User: The target is the copper resistance protein NlpE from Bacteroidales: MTSPLASGMDSIAGTYCGVLPPDVETTLTLNADGTYLLIQTFKEKQNEQERLRGTFQVLDYNILMLVHPSSGEHTFYKVKDANHIILIDSFGNEPKKENRDNYALIKK

The starting minibinder is: QDKIRTFRLKITPDVSERLLKSFLQHIDMYGYKFKPGKKELVVRASQKFLSVILRVQGRVNEGIKNLYEQALEQIKQ

Computed backbone of the complex, before any changes:
């Protein structure tokens, strides 16, 4: 039996872009094999760029848990729709509505 | 397992005031609480959430990196 809200890795896979506070240009590529590529450009440090490769898991259909390759720290996103993910905490809390879009990455 | 706890972070002179304000706004945006001070910042927040934010911001400011290291040490306790 299929759920009308079910999402597979193929529907989540793609490249998501945005500028996360504090002014960090962020490109997150999610691959269907459960790996990611994160590219961050730090404008505060003369546009220094960092590239990270790690793994992620999909929880509860729409929660992405990314594992940092060096620290093992978990970063969480919620899939809001086909084109949007938003940064959340480990308890599933979204940012306050007033500036929520500042914490979103948009699928290309 | 994540948990919400209180962090007491010593503010050194090399902390960027702008980045510290950005960090506190980030904490506020997710409903977490803090008490700012001249030499000490008290934050009650998720361990995982706090550490990720401080790690990223510590990439651009040594004073914030020091706060990250303090938070990691407190998490060990």
């Amino acid at each position: 039996m299929t759920s009308p809200l079910a999402s597979g890795m193929d529907s989540i896979a793609g490249t998501y872009c945005g500028v996360l506070p504090p002014d960090v240009e962020t490109t997150l590529t999610l691959n269907a094999d459960g790996t990611y590529l994160l590219i961050q450009t730090f404008k505060e440090k003369q546009n220094e760029q960092e590239r990270l490769r790690g793994t992620f898991q999909v929880l509860d259909y729409n929660i992405l848990m990314l594992v940092h390759p060096s620290s093992g720290e978990h970063t969480f996103y919620k899939v809001k729709d086909a084109n949007h993910i938003i940064l959340i905490d480990s308890f599933g809390n979204e940012p306050k509505k007033e500036n929520r879009d500042n914490y979103a990455l948009i699928k290309k | 397992q994540d948990k919400i706890r209180t962090f007491r972070l010593k503010i050194t002179p090399d902390v960027s005031e702008r980045l510290l304000k950005s960090f506190l706004q980030h904490i506020d945006m997710y409903g977490y609480k803090f008490k700012p001070g001249k030499k000490e910042l008290v934050v009650r927040a998720s361990q995982k959430f706090l550490s990720v934010i401080l790690r990223v911001q510590g990439r651009v400011n040594e004073g914030i990196k020091n706060l990250y290291e303090q938070a990691l040490e407190q998490i060990k306790q």

How does it sit?

Advisor: The binder's first helix lies against target Pro22, Pro95, Lys96 and Tyr103. Its second helix spans target His68, Glu73 and His74 and reaches Phe42, while its N-terminal end and sheet meet target Ser90 and Phe91. Structures and binding changes alike come from a model's prediction of each interface, not from measurement.

User: What does R55D do?

Advisor: Binder Arg55, in the second helix, packs against and hydrogen-bonds to target His68 and forms a salt bridge with Glu73. The variant scores far below the start, our current template. It has no reliable pose, plausibly because aspartate repels Glu73.

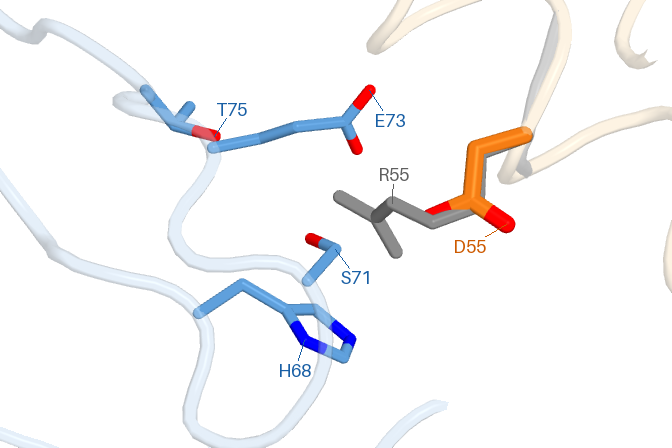
R55D overlaid on the template's pose near target His68 and Glu73, with the old side chain gray, the new one orange and target residues blue. These views use one predicted model apiece and draw its polar contacts as dashes; the text follows the consensus of the predictions, so the two can differ.

User: And R55N?

Advisor: This replaces the same link to target His68 and Glu73. Computed binding goes down sharply, with no dependable placement, so avoiding a negative charge is apparently not enough.

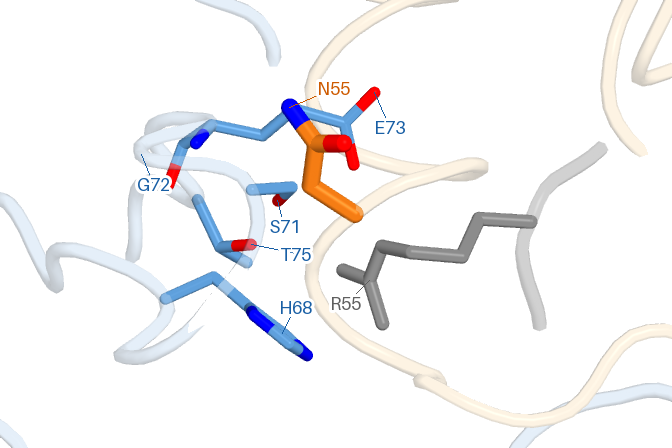
R55N on the template's pose, beside target His68 and Glu73.

User: What about R55H?

Advisor: With histidine replacing the arginine that meets target His68 and Glu73, predicted affinity is much lower. The pose is uncertain; shorter and mostly neutral, histidine probably cannot sustain the salt bridge.

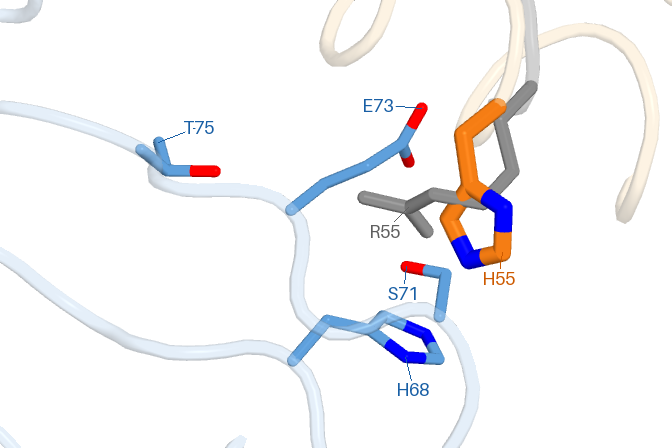
R55H on the template's pose, near target His68 and Glu73.

User: How do D2E, F49L and V60L fare together?

Advisor: Binder Asp2, in a loop, hydrogen-bonds to target Ser90 and rests against it and Phe91. In the second helix, Phe49 meets target Asp89, and Val60 meets target Phe42 and Lys45. The combination is predicted to diminish binding greatly. No clear pose emerges, and this variant cannot apportion blame.

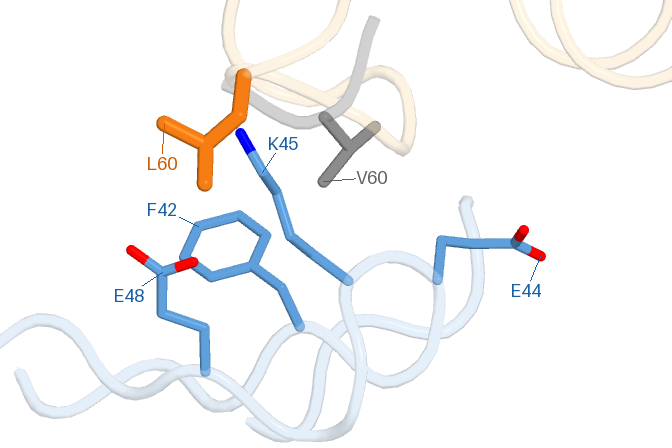
V60L on the template's pose, near target Phe42 and Lys45.

User: And D2E alone?

Advisor: Only the aspartate touching target Ser90 and Phe91 changes. The variant scores far below the template and lacks a settled pose. Charge is conserved, so the extra length is the likely problem. The other two edits remain unjudged.

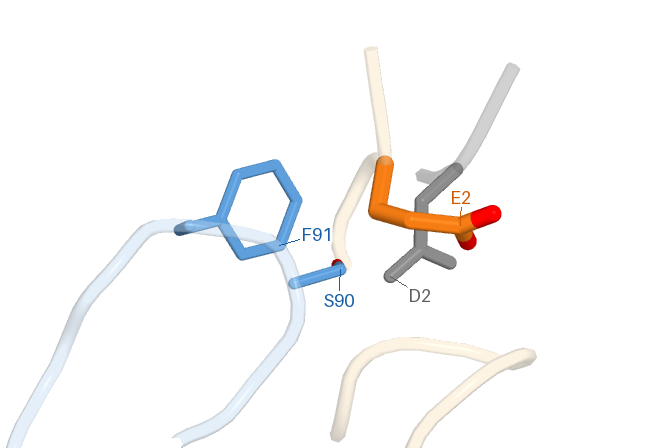
D2E on the template's pose, beside target Ser90 and Phe91.

User: What happens with Y68E?

Advisor: Binder Tyr68, in the third helix, hydrogen-bonds to target Glu73. Computed binding goes down steeply. The binder cannot be placed reliably, perhaps because an acid now faces another acid.

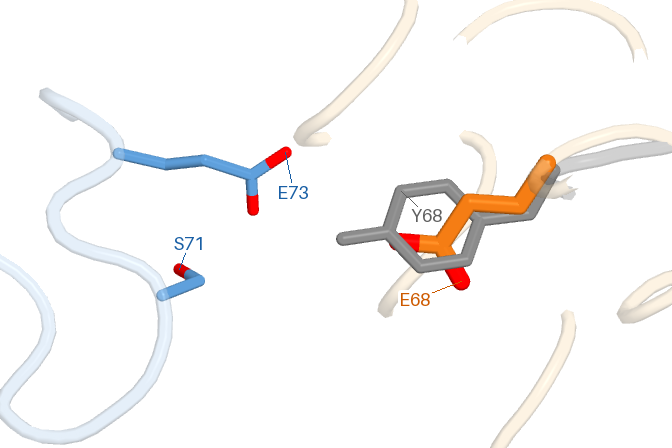
Y68E on the template's pose, near target Ser71 and Glu73.

User: What about V52L?

Advisor: Binder Val52, in the second helix, rests against target Glu73. Predicted affinity is lower. Leucine only grazes target Thr75 and Leu87, and binder Ser51 loses its hydrogen bond to Glu73, suggesting that extra bulk disturbs the fit.

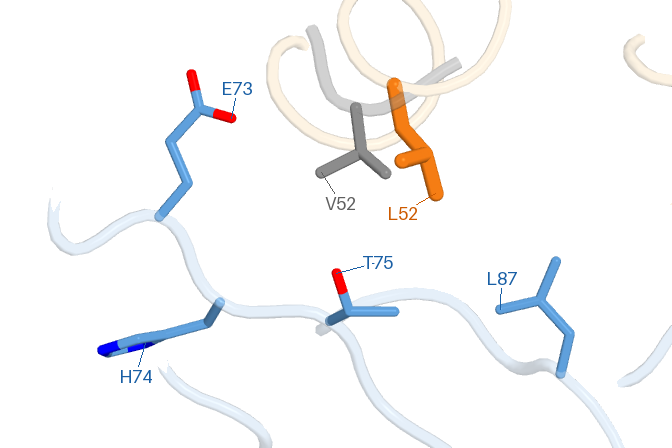
V52L among target Glu73, Thr75 and Leu87.

User: And R55S?

Advisor: Serine replaces the arginine engaging target His68 and Glu73. This scores far below the template, without a trustworthy pose. Like the other replacements, it suggests the site needs both reach and positive charge.

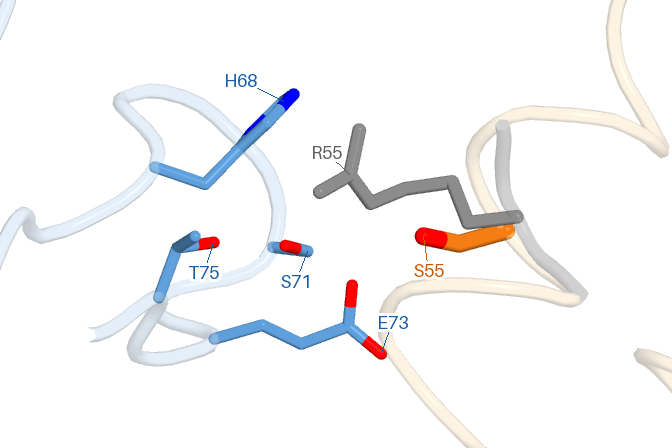
R55S on the template's pose, beside target His68 and Glu73.

User: What does M29F do?

Advisor: Binder Met29, in the first helix, nestles among target Pro95, Lys96, Asn99 and Tyr103, with a backbone-to-backbone hydrogen bond to Lys96. The edit is predicted to diminish binding severely. The pose is unresolved; a rigid ring may not fit where flexible methionine does.

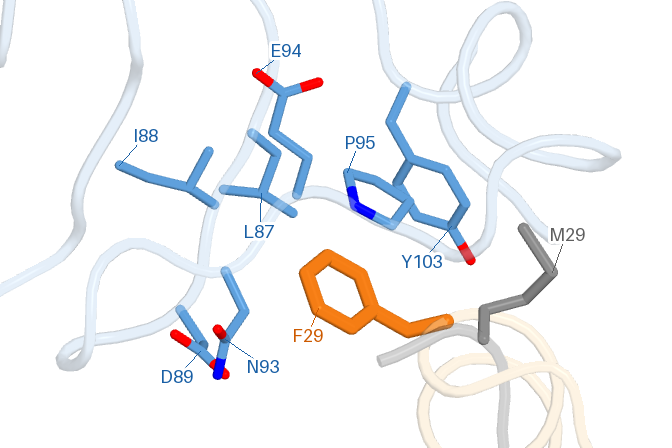
M29F with target Pro95 and Tyr103.

User: How does K48N fare?

Advisor: Binder Lys48, in the second helix, hydrogen-bonds to target His74. Computed binding goes up, making this the template. Asparagine packs against His74 and hydrogen-bonds to its backbone. That closer fit seemingly outweighs binder Asp2 and Ser46 losing their packing against target Phe91.

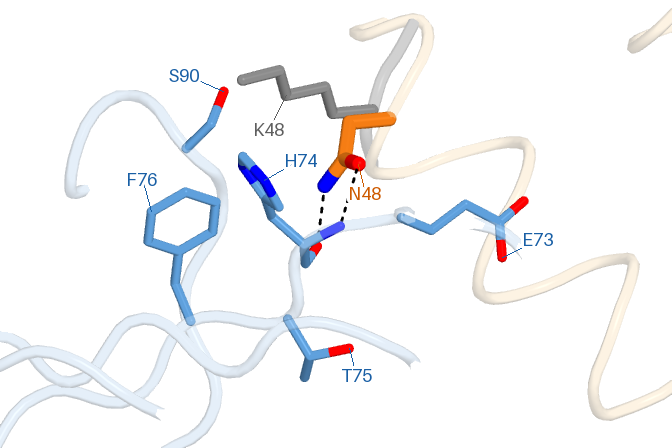
K48N beside target His74 and Phe76.

User: And N48L?

Advisor: This replaces the asparagine bonded to the backbone of target His74. Predicted affinity is much lower. Leucine merely brushes target His74, Phe76 and Ser90. Binder Asp2 and His26 gain contacts, but Met29 loses packing and Arg55 loses its hydrogen bond to target His68. Leucine's inability to form a side-chain hydrogen bond is a likely cause.

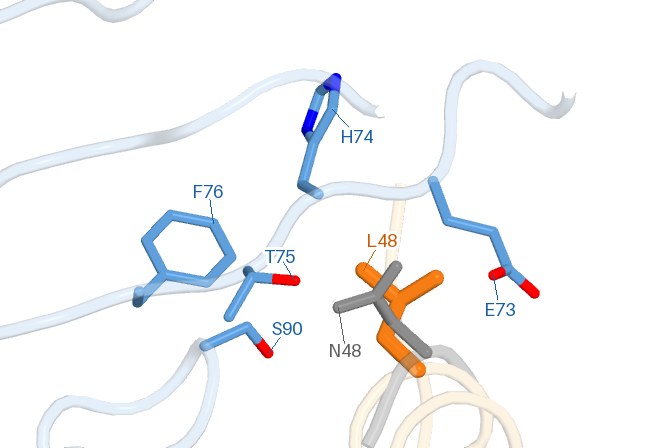
N48L near target His74, Phe76 and Ser90.

User: What about Y30F?

Advisor: Binder Tyr30, in the first helix, lies against target Leu87, Ile88, Glu94, Pro95 and Tyr103, and hydrogen-bonds to the Leu87 backbone. The variant scores about level with the template, which stays. Phenylalanine keeps those packing partners, so the ring probably matters more than the hydroxyl.

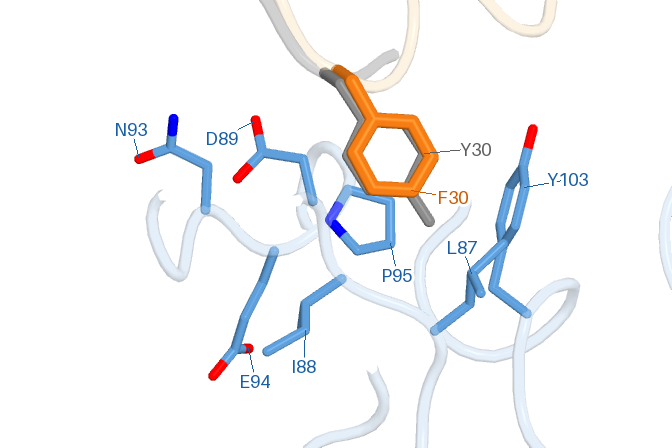
Y30F among target Leu87, Pro95 and Tyr103.

User: What happens with Q57F?

Advisor: Binder Gln57, in the second helix, touches target Pro22. The edit is predicted to boost binding and joins the template. Phenylalanine covers both Pro21 and Pro22, and aromatic rings stack well on proline. This may offset the packing lost by binder Leu19, Val56 and Val60.

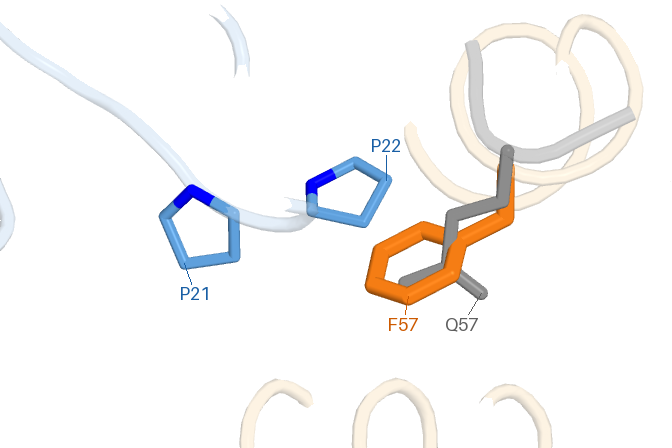
Q57F beside target Pro21 and Pro22.

User: And D28N?

Advisor: Binder Asp28, in the first helix, forms a salt bridge with target Lys96. Computed binding is essentially unchanged, and the template keeps aspartate. Asparagine hydrogen-bonds to Lys96, apparently an adequate substitute.

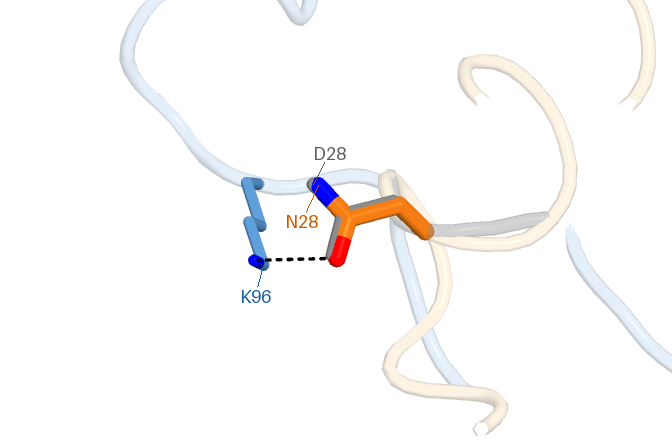
D28N next to target Lys96.

User: What does S46L do?

Advisor: Binder Ser46, in the third strand, only skims target Ser90 and Phe91 in this template. Predicted affinity is far lower. No convincing pose results, possibly because leucine lacks room there.

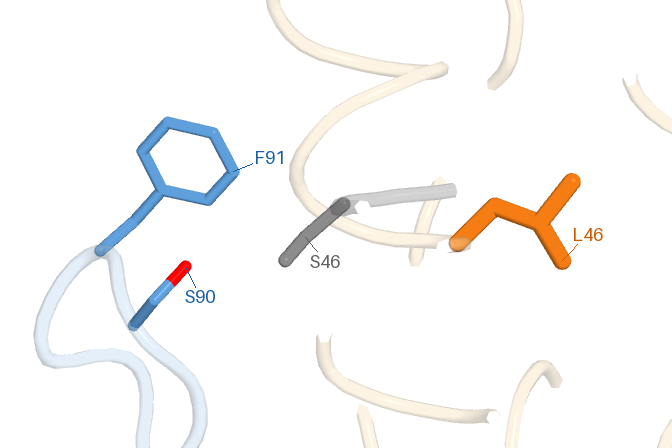
S46L near target Ser90 and Phe91.

User: How about N48H?

Advisor: Binder Asn48 packs against target His74 and bonds to its backbone. The variant scores far below the template. Histidine hardly contacts His74, although binder Tyr32 gains packing against target Asp89. Polarity alone seems insufficient without asparagine's size and geometry.

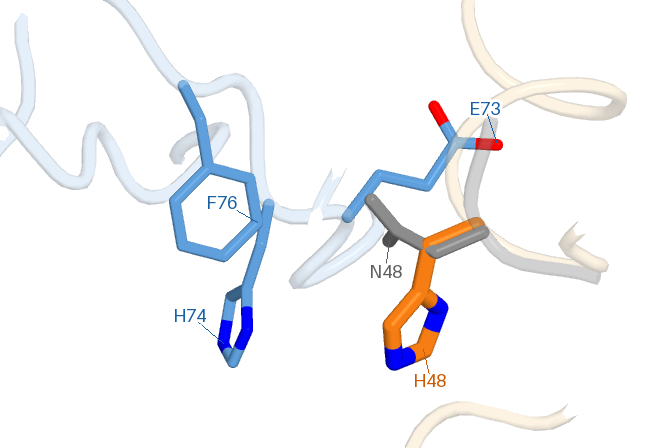
N48H beside target His74 and Phe76.

User: And H26V, P36V and V42I together?

Advisor: Binder His26, in the first helix, rests against target Tyr103; binder Pro36 and Val42, in the second and third strands, make no lasting target contact. Computed binding goes up, and all three edits enter the template. Val26 meets target Pro21 as well as Tyr103, and binder Asp2 regains target Phe91. The strand residues still lack steady contact but might stabilize the sheet. No single edit can be credited.

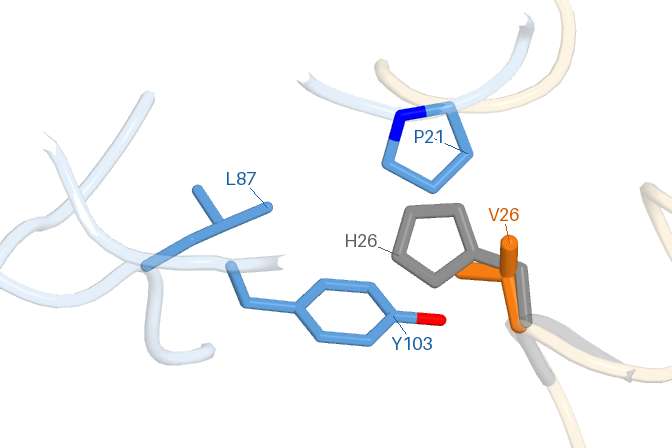
H26V near target Pro21 and Tyr103.

User: Which design is best overall?

Advisor: The one carrying K48N, Q57F, H26V, P36V and V42I, which scores far above the start and has a confidently predicted interface: QDKIRTFRLKITPDVSERLLKSFLQVIDMYGYKFKVGKKELIVRASQNFLSVILRVFGRVNEGIKNLYEQALEQIKQ

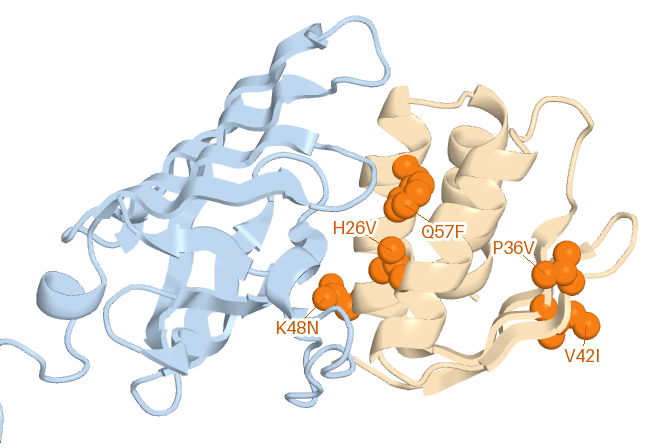
The final complex, with the target pale blue, the binder pale orange and side chains that differ from the start as orange spheres.

User: What does this target want from a binder?

Advisor: The predictions favor long, positive Arg55 and hydrogen-bonding Tyr68 facing target Glu73, with compact Val52 alongside and Asn48 bonded to the backbone of target His74. They favor aromatic Phe57 over target Pro21 and Pro22, and flexible Met29 plus an aromatic ring at binder position 30 against target Pro95 and Tyr103. Valine at binder position 26 is supported only together with the strand edits, while position 28 accepts aspartate or asparagine.

On the binder, they disfavor acids facing target Glu73, shorter replacements for Arg55, leucine or histidine at position 48, and added bulk at positions 2, 29, 46 and 52.